Minibinder variants against Terriglobus RusA

A lone isoleucine, standing among alanines on one helix, was the most distinctive residue of this site on the endodeoxyribonuclease RusA from Terriglobus. The binder was a helical protein of 90 residues. No variant was tested in the lab, and all structures and binding outcomes here were computed.

Target sequence (possibly a single domain): MTAISLRVPLVPPSVNHYKLPIERRSRLGRTCLGFRVTPEGKAFKAAIAIAAKGQSIAPATQRERDKIRYYLAVTIVLGPGQRGDGDNFWKCIADGLVEAGVIHSDARVKVWHLELDDEDRTNPRTEIFASVMNGEK

Starting binder: QQYNIEDYIEVLFRFIGDEKQQEEGTKLLKEVYESNSEEIMEKFIEELEEGAEESEDEDEREFFMILAVILKVMLQAFKDERKFRQAQQQ

In silico complex, binder last:
Amino acid sequence: MTAISLRVPLVPPSVNHYKLPIERRSRLGRTCLGFRVTPEGKAFKAAIAIAAKGQSIAPATQRERDKIRYYLAVTIVLGPGQRGDGDNFWKCIADGLVEAGVIHSDARVKVWHLELDDEDRTNPRTEIFASVMNGEK
Amino acid sequence: QQYNIEDYIEVLFRFIGDEKQQEEGTKLLKEVYESNSEEIMEKFIEELEEGAEESEDEDEREFFMILAVILKVMLQAFKDERKFRQAQQQ
Repeated sequence: MTAISLRVPLVPPSVNHYKLPIERRSRLGRTCLGFRVTPEGKAFKAAIAIAAKGQSIAPATQRERDKIRYYLAVTIVLGPGQRGDGDNFWKCIADGLVEAGVIHSDARVKVWHLELDDEDRTNPRTEIFASVMNGEK
Repeated sequence: QQYNIEDYIEVLFRFIGDEKQQEEGTKLLKEVYESNSEEIMEKFIEELEEGAEESEDEDEREFFMILAVILKVMLQAFKDERKFRQAQQQ
């Protein structure tokens, strides 16, 4: 399999709503810094996992994985009250695709394409196309 | 391209580790799936999203949101199948 199309019936969280710092207070009052994936982030990644159906475009061997080039095109159809900043959405999408096994690493995505659609907000969704690019001519 | 109930339960178990929540979520997913009703799916999605919004417990909110999202994917799959059947009338 060298290409996959996924449709997810929700918009990904922005990076500011995907991972949040966790402030903990020690008994001595010091703040400990950590990070937690938000419920919104986990929910979106769950949606990717279902939509992917265990499909993958990742090659089987590490040798091929080190050289493969992925193309990733995403269309985000925004819902009510949502603002579009494409750079804010990539982290959750990329992590979701890696964790679902669609791609083995986002470091091998060499072309990223983003389209934001804000004209009809009644059907928010994320459409993802991922493919292998190793067909140089 | 049809999901069966096991596909939805598998994702539930991957994202929810608590055994009690896994059991409760499985029962809900099976009930909604067996209803074969887009209206019932929409009703449960709305109730889960409202519950997540009102919950102060982050683990509970996460559970409700993951269930709601699984049902949203289920609902979309049922809508797609309905459209496919309608297209075959030509």

That isoleucine was target I50, and the alanines were A43, A46, A47, A49 and A51. The same helical stretch held P39, E40, K42 and K45. Target R7 and R36 lay on nearby strands, and P9, L10 and K53 in loops. The starting binder met this surface with its N-terminal loop, helix 1 and helix 4. Each variant was compared with the parent sequence, meaning the best design up to that point.

Variant 1. Q1T/Y3F/F15H was predicted to associate with the target far less readily than the parent sequence. In the parent, binder Q1 and Y3 in the N-terminal loop lay against target K53, with Y3 also touching I50, while F15 on helix 1 covered target K45, A46 and A49. The variant had no reliable placement on the target. A smaller, more polar histidine may have been a poor cover for the alanines, but the three swaps came together and none could be blamed alone. The parent was kept.

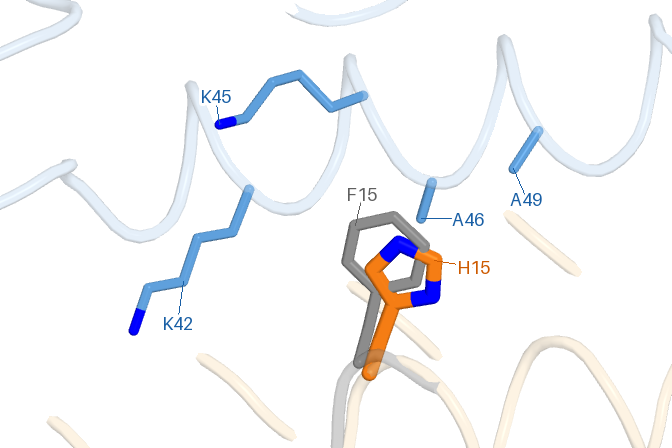
Binder swap F15H beside target K42, K45, A46 and A49, with the old side chain in gray, the new one in orange and target residues in blue. Dashes in these pictures mark polar contacts in a single prediction; some don't hold up in repeat predictions, and the text doesn't count them.

Variant 2. For R61Y, the computed call was improved binding. Binder R61 on helix 4 had formed a salt bridge with target E40. The tyrosine hydrogen-bonded to E40 instead and also rested against P39. Aromatic rings sit well against proline, so the gain probably came from adding that contact while keeping a polar partner for the glutamate. Elsewhere, binder F15 shifted from target A49 toward K42, and binder M65 drew away from P39 and E40. This variant became the parent sequence.

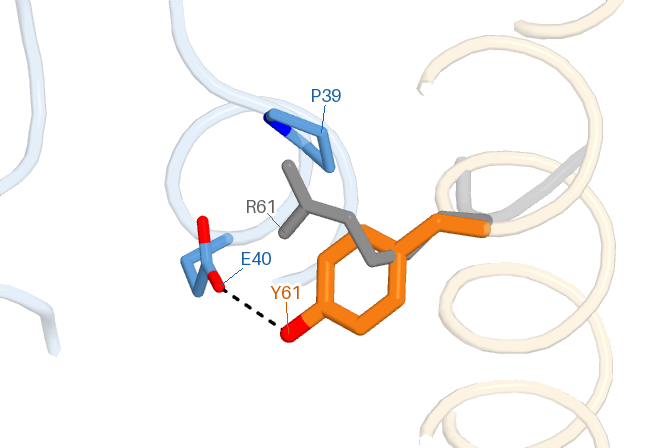
Binder swap R61Y with target P39 and E40.

Variant 3. According to the model, D7E likely diminished binding. In this parent, binder D7 on helix 1 touched target K53 and formed a salt bridge with it. The glutamate held no lasting contact with the target. The charge was the same, so the extra methylene presumably carried the carboxylate away from the lysine. The swap was dropped.

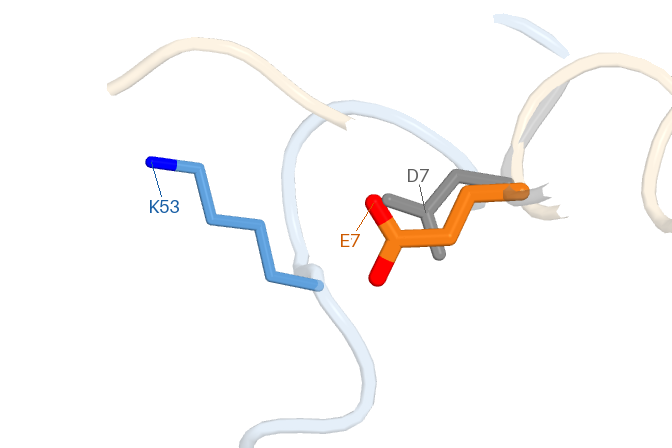
Binder swap D7E near target K53.

Variant 4. The V73E variant was expected to bind far less readily than the parent sequence. Binder V73 on helix 4 had nestled among target P9, A47 and I50, and with glutamate there the model could not settle on a complex. Burying a carboxylate against these nonpolar side chains would strip it of water without offering a countercharge, which likely explained the loss. The parent stayed.

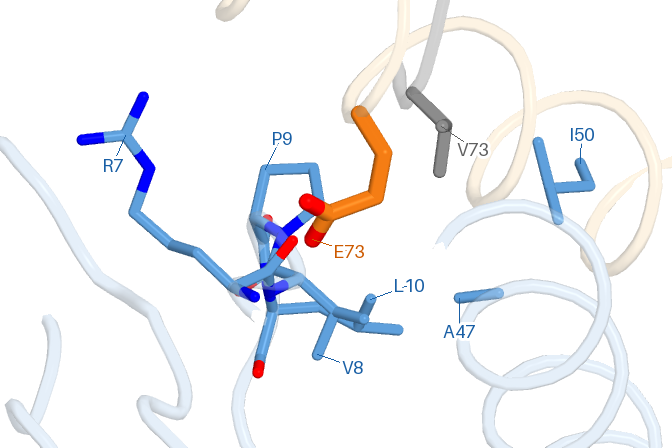
Binder swap V73E, overlaid on the parent's pose, with target R7, V8, P9, L10, A47 and I50.

Variant 5. G17D left the predicted binding essentially unchanged. Binder position 17 lay in the loop after helix 1, and neither glycine nor aspartate kept up any contact with the target. An added charge away from the interface apparently mattered little, and it was not carried forward.

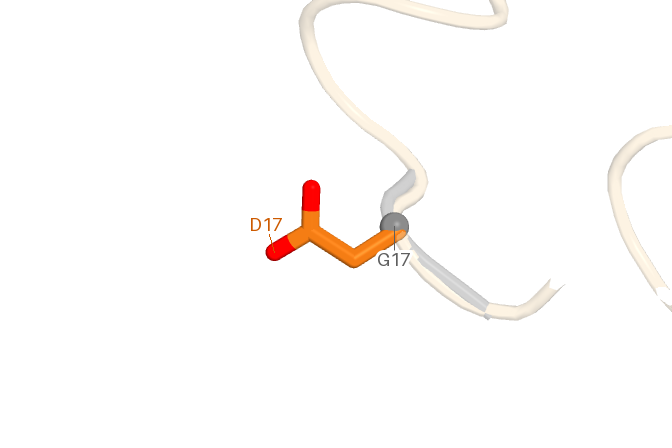
Binder swap G17D, with no target residue close enough to be drawn.

Variant 6. The model indicated that E62D likely weakened binding by a large margin. Binder E62 on helix 4 had lain along target P39 and K42 and formed a salt bridge with K42. The aspartate variant gave no dependable bound structure. Aspartate is one methylene shorter and less favorable in a helix, so it may have lost both the reach to the lysine and the contact with the proline. E62 was retained.

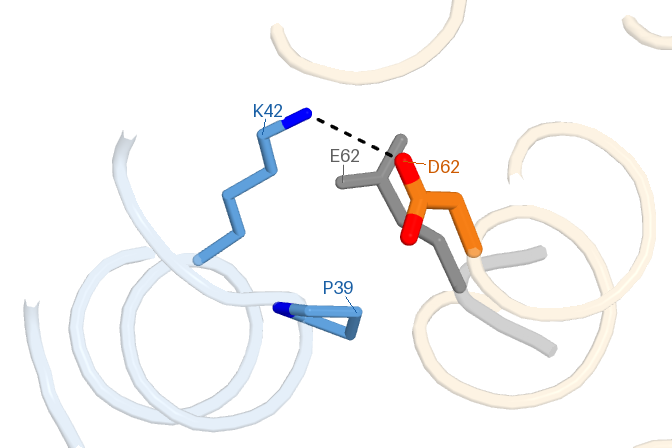
Binder swap E62D with target P39 and K42.

Variant 7. With Y61L, the binder was predicted to associate less readily. Leucine still touched target P39 but could not make the tyrosine's hydrogen bond to E40. Binder M65 regained contact with P39 and E40, while the salt bridge from binder D80 to target R7, at the other end of helix 4, was lost. Taken with variant 2, this suggested that position 61 did best when it engaged both the proline and the carboxylate. Y61 stayed in the parent sequence.

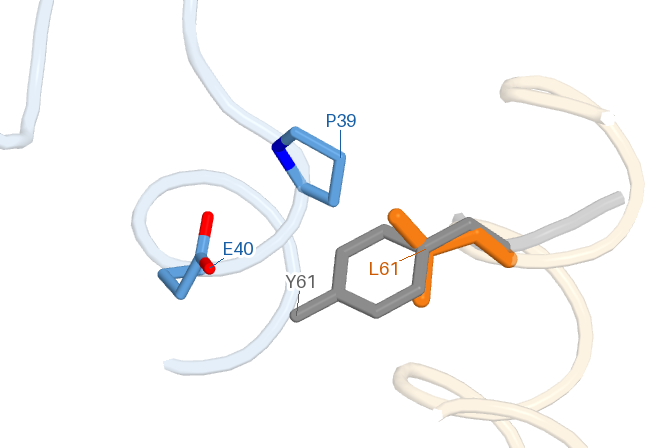
Binder swap Y61L with target P39 and E40.

Variant 8. The computed call for V11K was greatly weakened binding. Binder V11 on helix 1 had sat against target A46, A49 and I50, and the lysine variant could not be placed with any confidence. That patch offered nothing to pair with a positive charge and probably had little room for a long side chain. The swap was discarded.

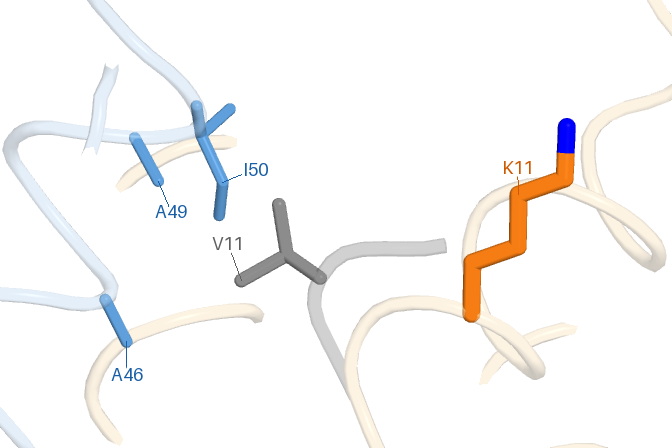
Binder swap V11K, overlaid on the parent's pose, with target A46, A49 and I50.

Variant 9. By the model's account, V73A likely diminished binding severely. Alanine still touched target I50 but no longer reached P9 or A47. Binder M65 gained contact with target E40 and A43, and binder K72 with P9, yet the salt bridges from binder D7 to target K53 and from binder D80 to target R7 both disappeared. Together with V73E, this implied that the position needed enough nonpolar bulk to fill the space between P9, A47 and I50. The parent kept its valine.

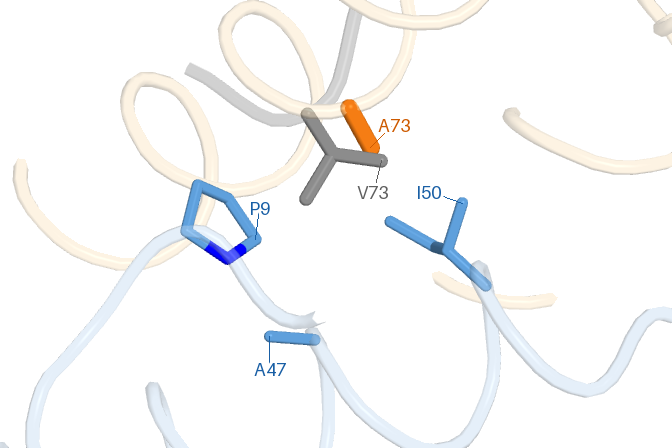
Binder swap V73A with target P9, A47 and I50.

Variant 10. The M65L variant was predicted to associate more readily than the parent sequence. Binder M65 on helix 4 had only grazed target E40 and A43, whereas leucine sat firmly against both and against P39. Being branched and less flexible than methionine, it probably filled this spot more consistently, one helical turn from Y61. The new parent sequence carried R61Y/M65L.

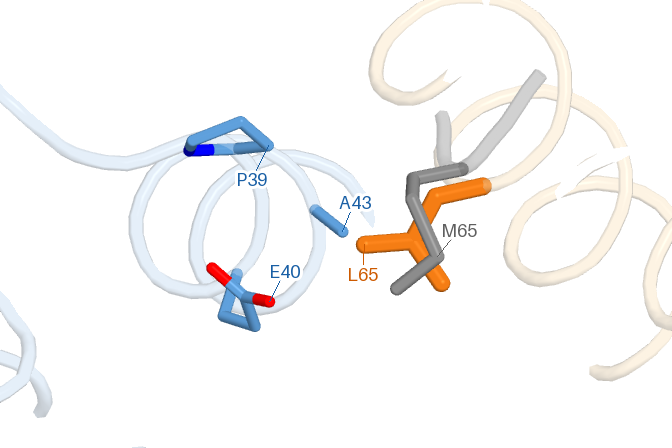
Binder swap M65L with target P39, E40 and A43.

Variant 11. For I66V, the computed call was about level with the parent sequence. Binder I66 on helix 4 had touched target A43. Valine kept that contact and added K42, while binder Q76 came against target P9. Both side chains are β-branched and nonpolar, and the extra carbon of isoleucine seemed dispensable. With no clear gain, I66 remained.

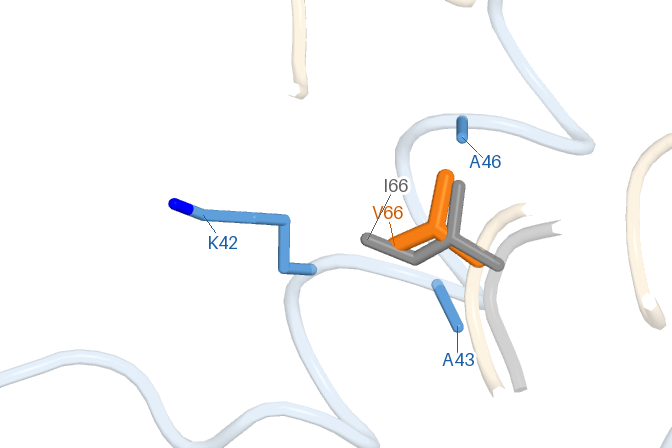
Binder swap I66V with target K42, A43 and A46.

Variant 12. The model suggested that Y8T/F15P/L65R likely cut binding sharply. In the parent, binder Y8 on helix 1 leaned on target I50, F15 covered K42, K45 and A46, and L65 met P39, E40 and A43. No trustworthy complex emerged for the variant. Threonine removed a large ring, proline could have disrupted helix 1, and arginine put a long, charged side chain where leucine had fitted. Any of these might have contributed, and their effects could not be separated. None was kept.

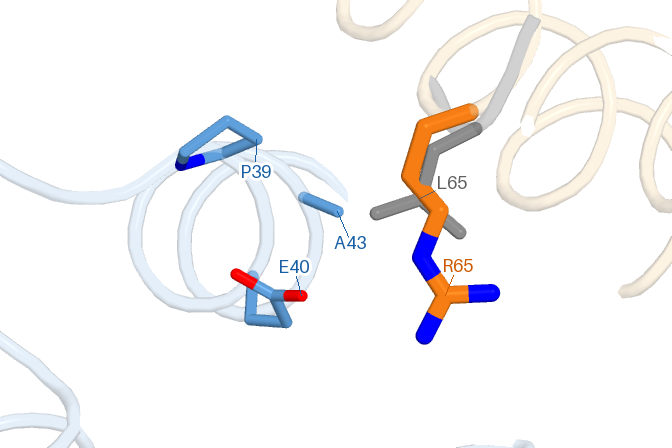
Binder swap L65R with target P39, E40 and A43.

Variant 13. D7E, now made on the parent containing L65, was expected to bind about as readily as that parent. Here binder D7 touched target K53 without forming a salt bridge, and glutamate again had no persistent target contact. With no salt bridge to lose, the swap may simply have cost less than in variant 3. The parent sequence was unchanged.

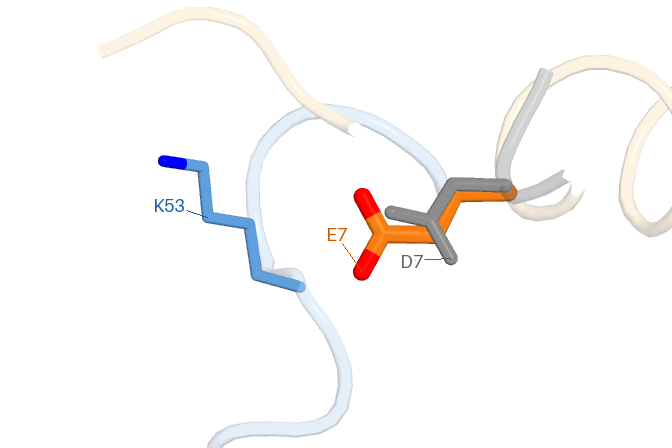
Binder swap D7E near target K53.

Variant 14. Y3L/D7E/V69A improved the computed binding. Binder Y3 had touched target I50 and hydrogen-bonded to the backbone of I50 and A51; leucine gave up those bonds and lay against I50 and K53. Binder position 7 traded its contact with K53 for a glancing one with I50. On helix 4, A69 kept the valine's contacts with target L10 and A43 but lost A47. Binder V73 gained target A51 and binder I66 gained K42, while L65 left A43. A smaller residue at 69 may have let the helix settle differently, although this variant did not isolate that swap. All three entered the parent sequence.

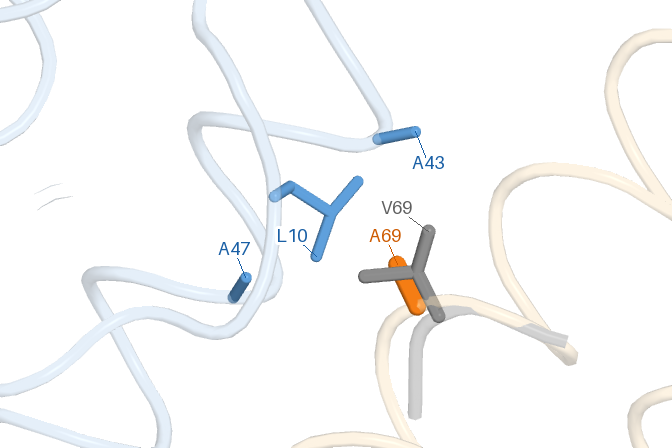
Binder swap V69A with target L10, A43 and A47.

Variant 15. Going by the model, I70L likely had little effect on binding. Binder I70 on helix 4 had touched target I50, and leucine reached both I50 and A46. Binder E7 came against target K53 and binder E10 formed a salt bridge with it, but the backbone hydrogen bond between binder Q1 and K53 was lost. Either aliphatic isomer appeared to suit this nonpolar patch, and I70 was kept.

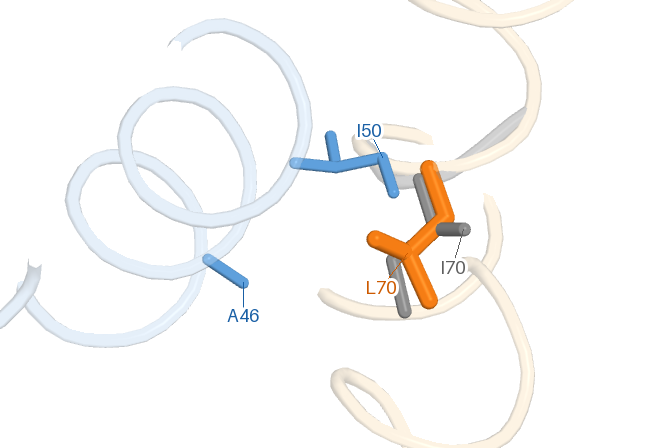
Binder swap I70L with target A46 and I50.

Variant 16. The K72R variant was predicted to associate about as readily as the parent sequence. Binder K72 on helix 4 had rested on target P9 and L10, and arginine touched only P9. Neither formed a salt bridge, so the position probably contributed through the nonpolar stem that both residues share. The swap was not adopted.

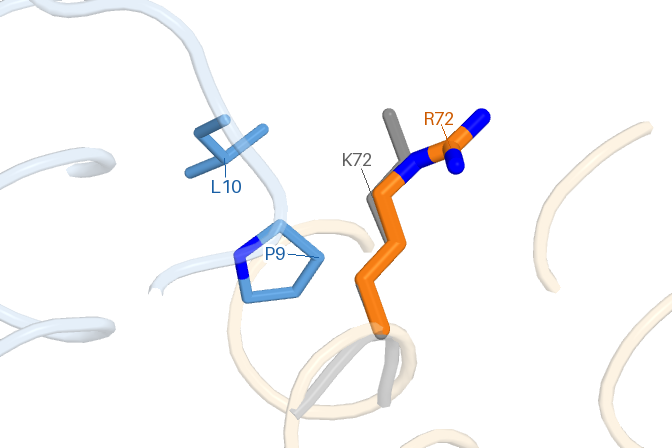
Binder swap K72R with target P9 and L10.

Variant 17. For L3Y, the computed call was no real change. The restored tyrosine kept the leucine's contacts with target I50 and K53 and added a hydrogen bond to the I50 backbone, while binder Q76 gained contact with target P9. Y3L therefore seemed unnecessary for the gain in variant 14. As D7E had been neutral in variant 13, this pointed indirectly to V69A, which was never tried alone. The parent was retained.

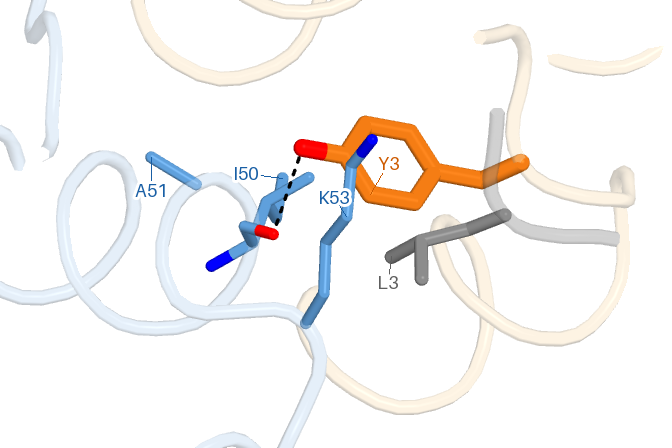
Binder swap L3Y with target I50, A51 and K53.

The best design overall was variant 14, which differed from the start by Y3L/D7E/R61Y/M65L/V69A. It was predicted to bind far better than the starting binder, with a confidently modelled interface.

Final binder: QQLNIEEYIEVLFRFIGDEKQQEEGTKLLKEVYESNSEEIMEKFIEELEEGAEESEDEDEYEFFLILAAILKVMLQAFKDERKFRQAQQQ

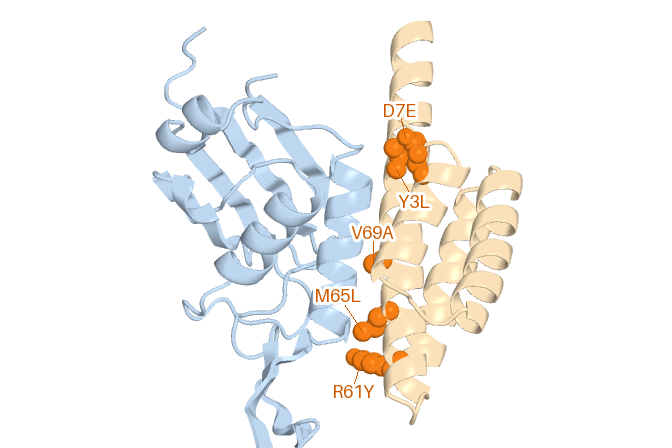
The whole final complex, with the target in pale blue, the binder in pale orange and the side chains that differ from the start as orange spheres.

Overall, the predictions favored nonpolar cover for target I50 and its neighboring alanines. Binder V11 and V73 were central, with Y8, F15, I66 and I70 around them. A charged side chain at 11 or 73 was strongly disfavored, as was shrinking 73 to alanine. Alanine did fit at 69, facing target L10 and A43. Similar residues were interchangeable at 66, 70 and 72, and position 3 accepted leucine or tyrosine.

Around target P39, E40 and K42, the predictions favored tyrosine at binder 61 for its ring and hydroxyl, leucine at 65, and glutamate at 62, where the shorter aspartate was best avoided. Salt bridges from binder E58 to target R36 and from binder D80 to target R7 flanked the final interface, though neither position was varied. Swaps that kept the charge still called for care wherever a salt bridge appeared to depend on side-chain length.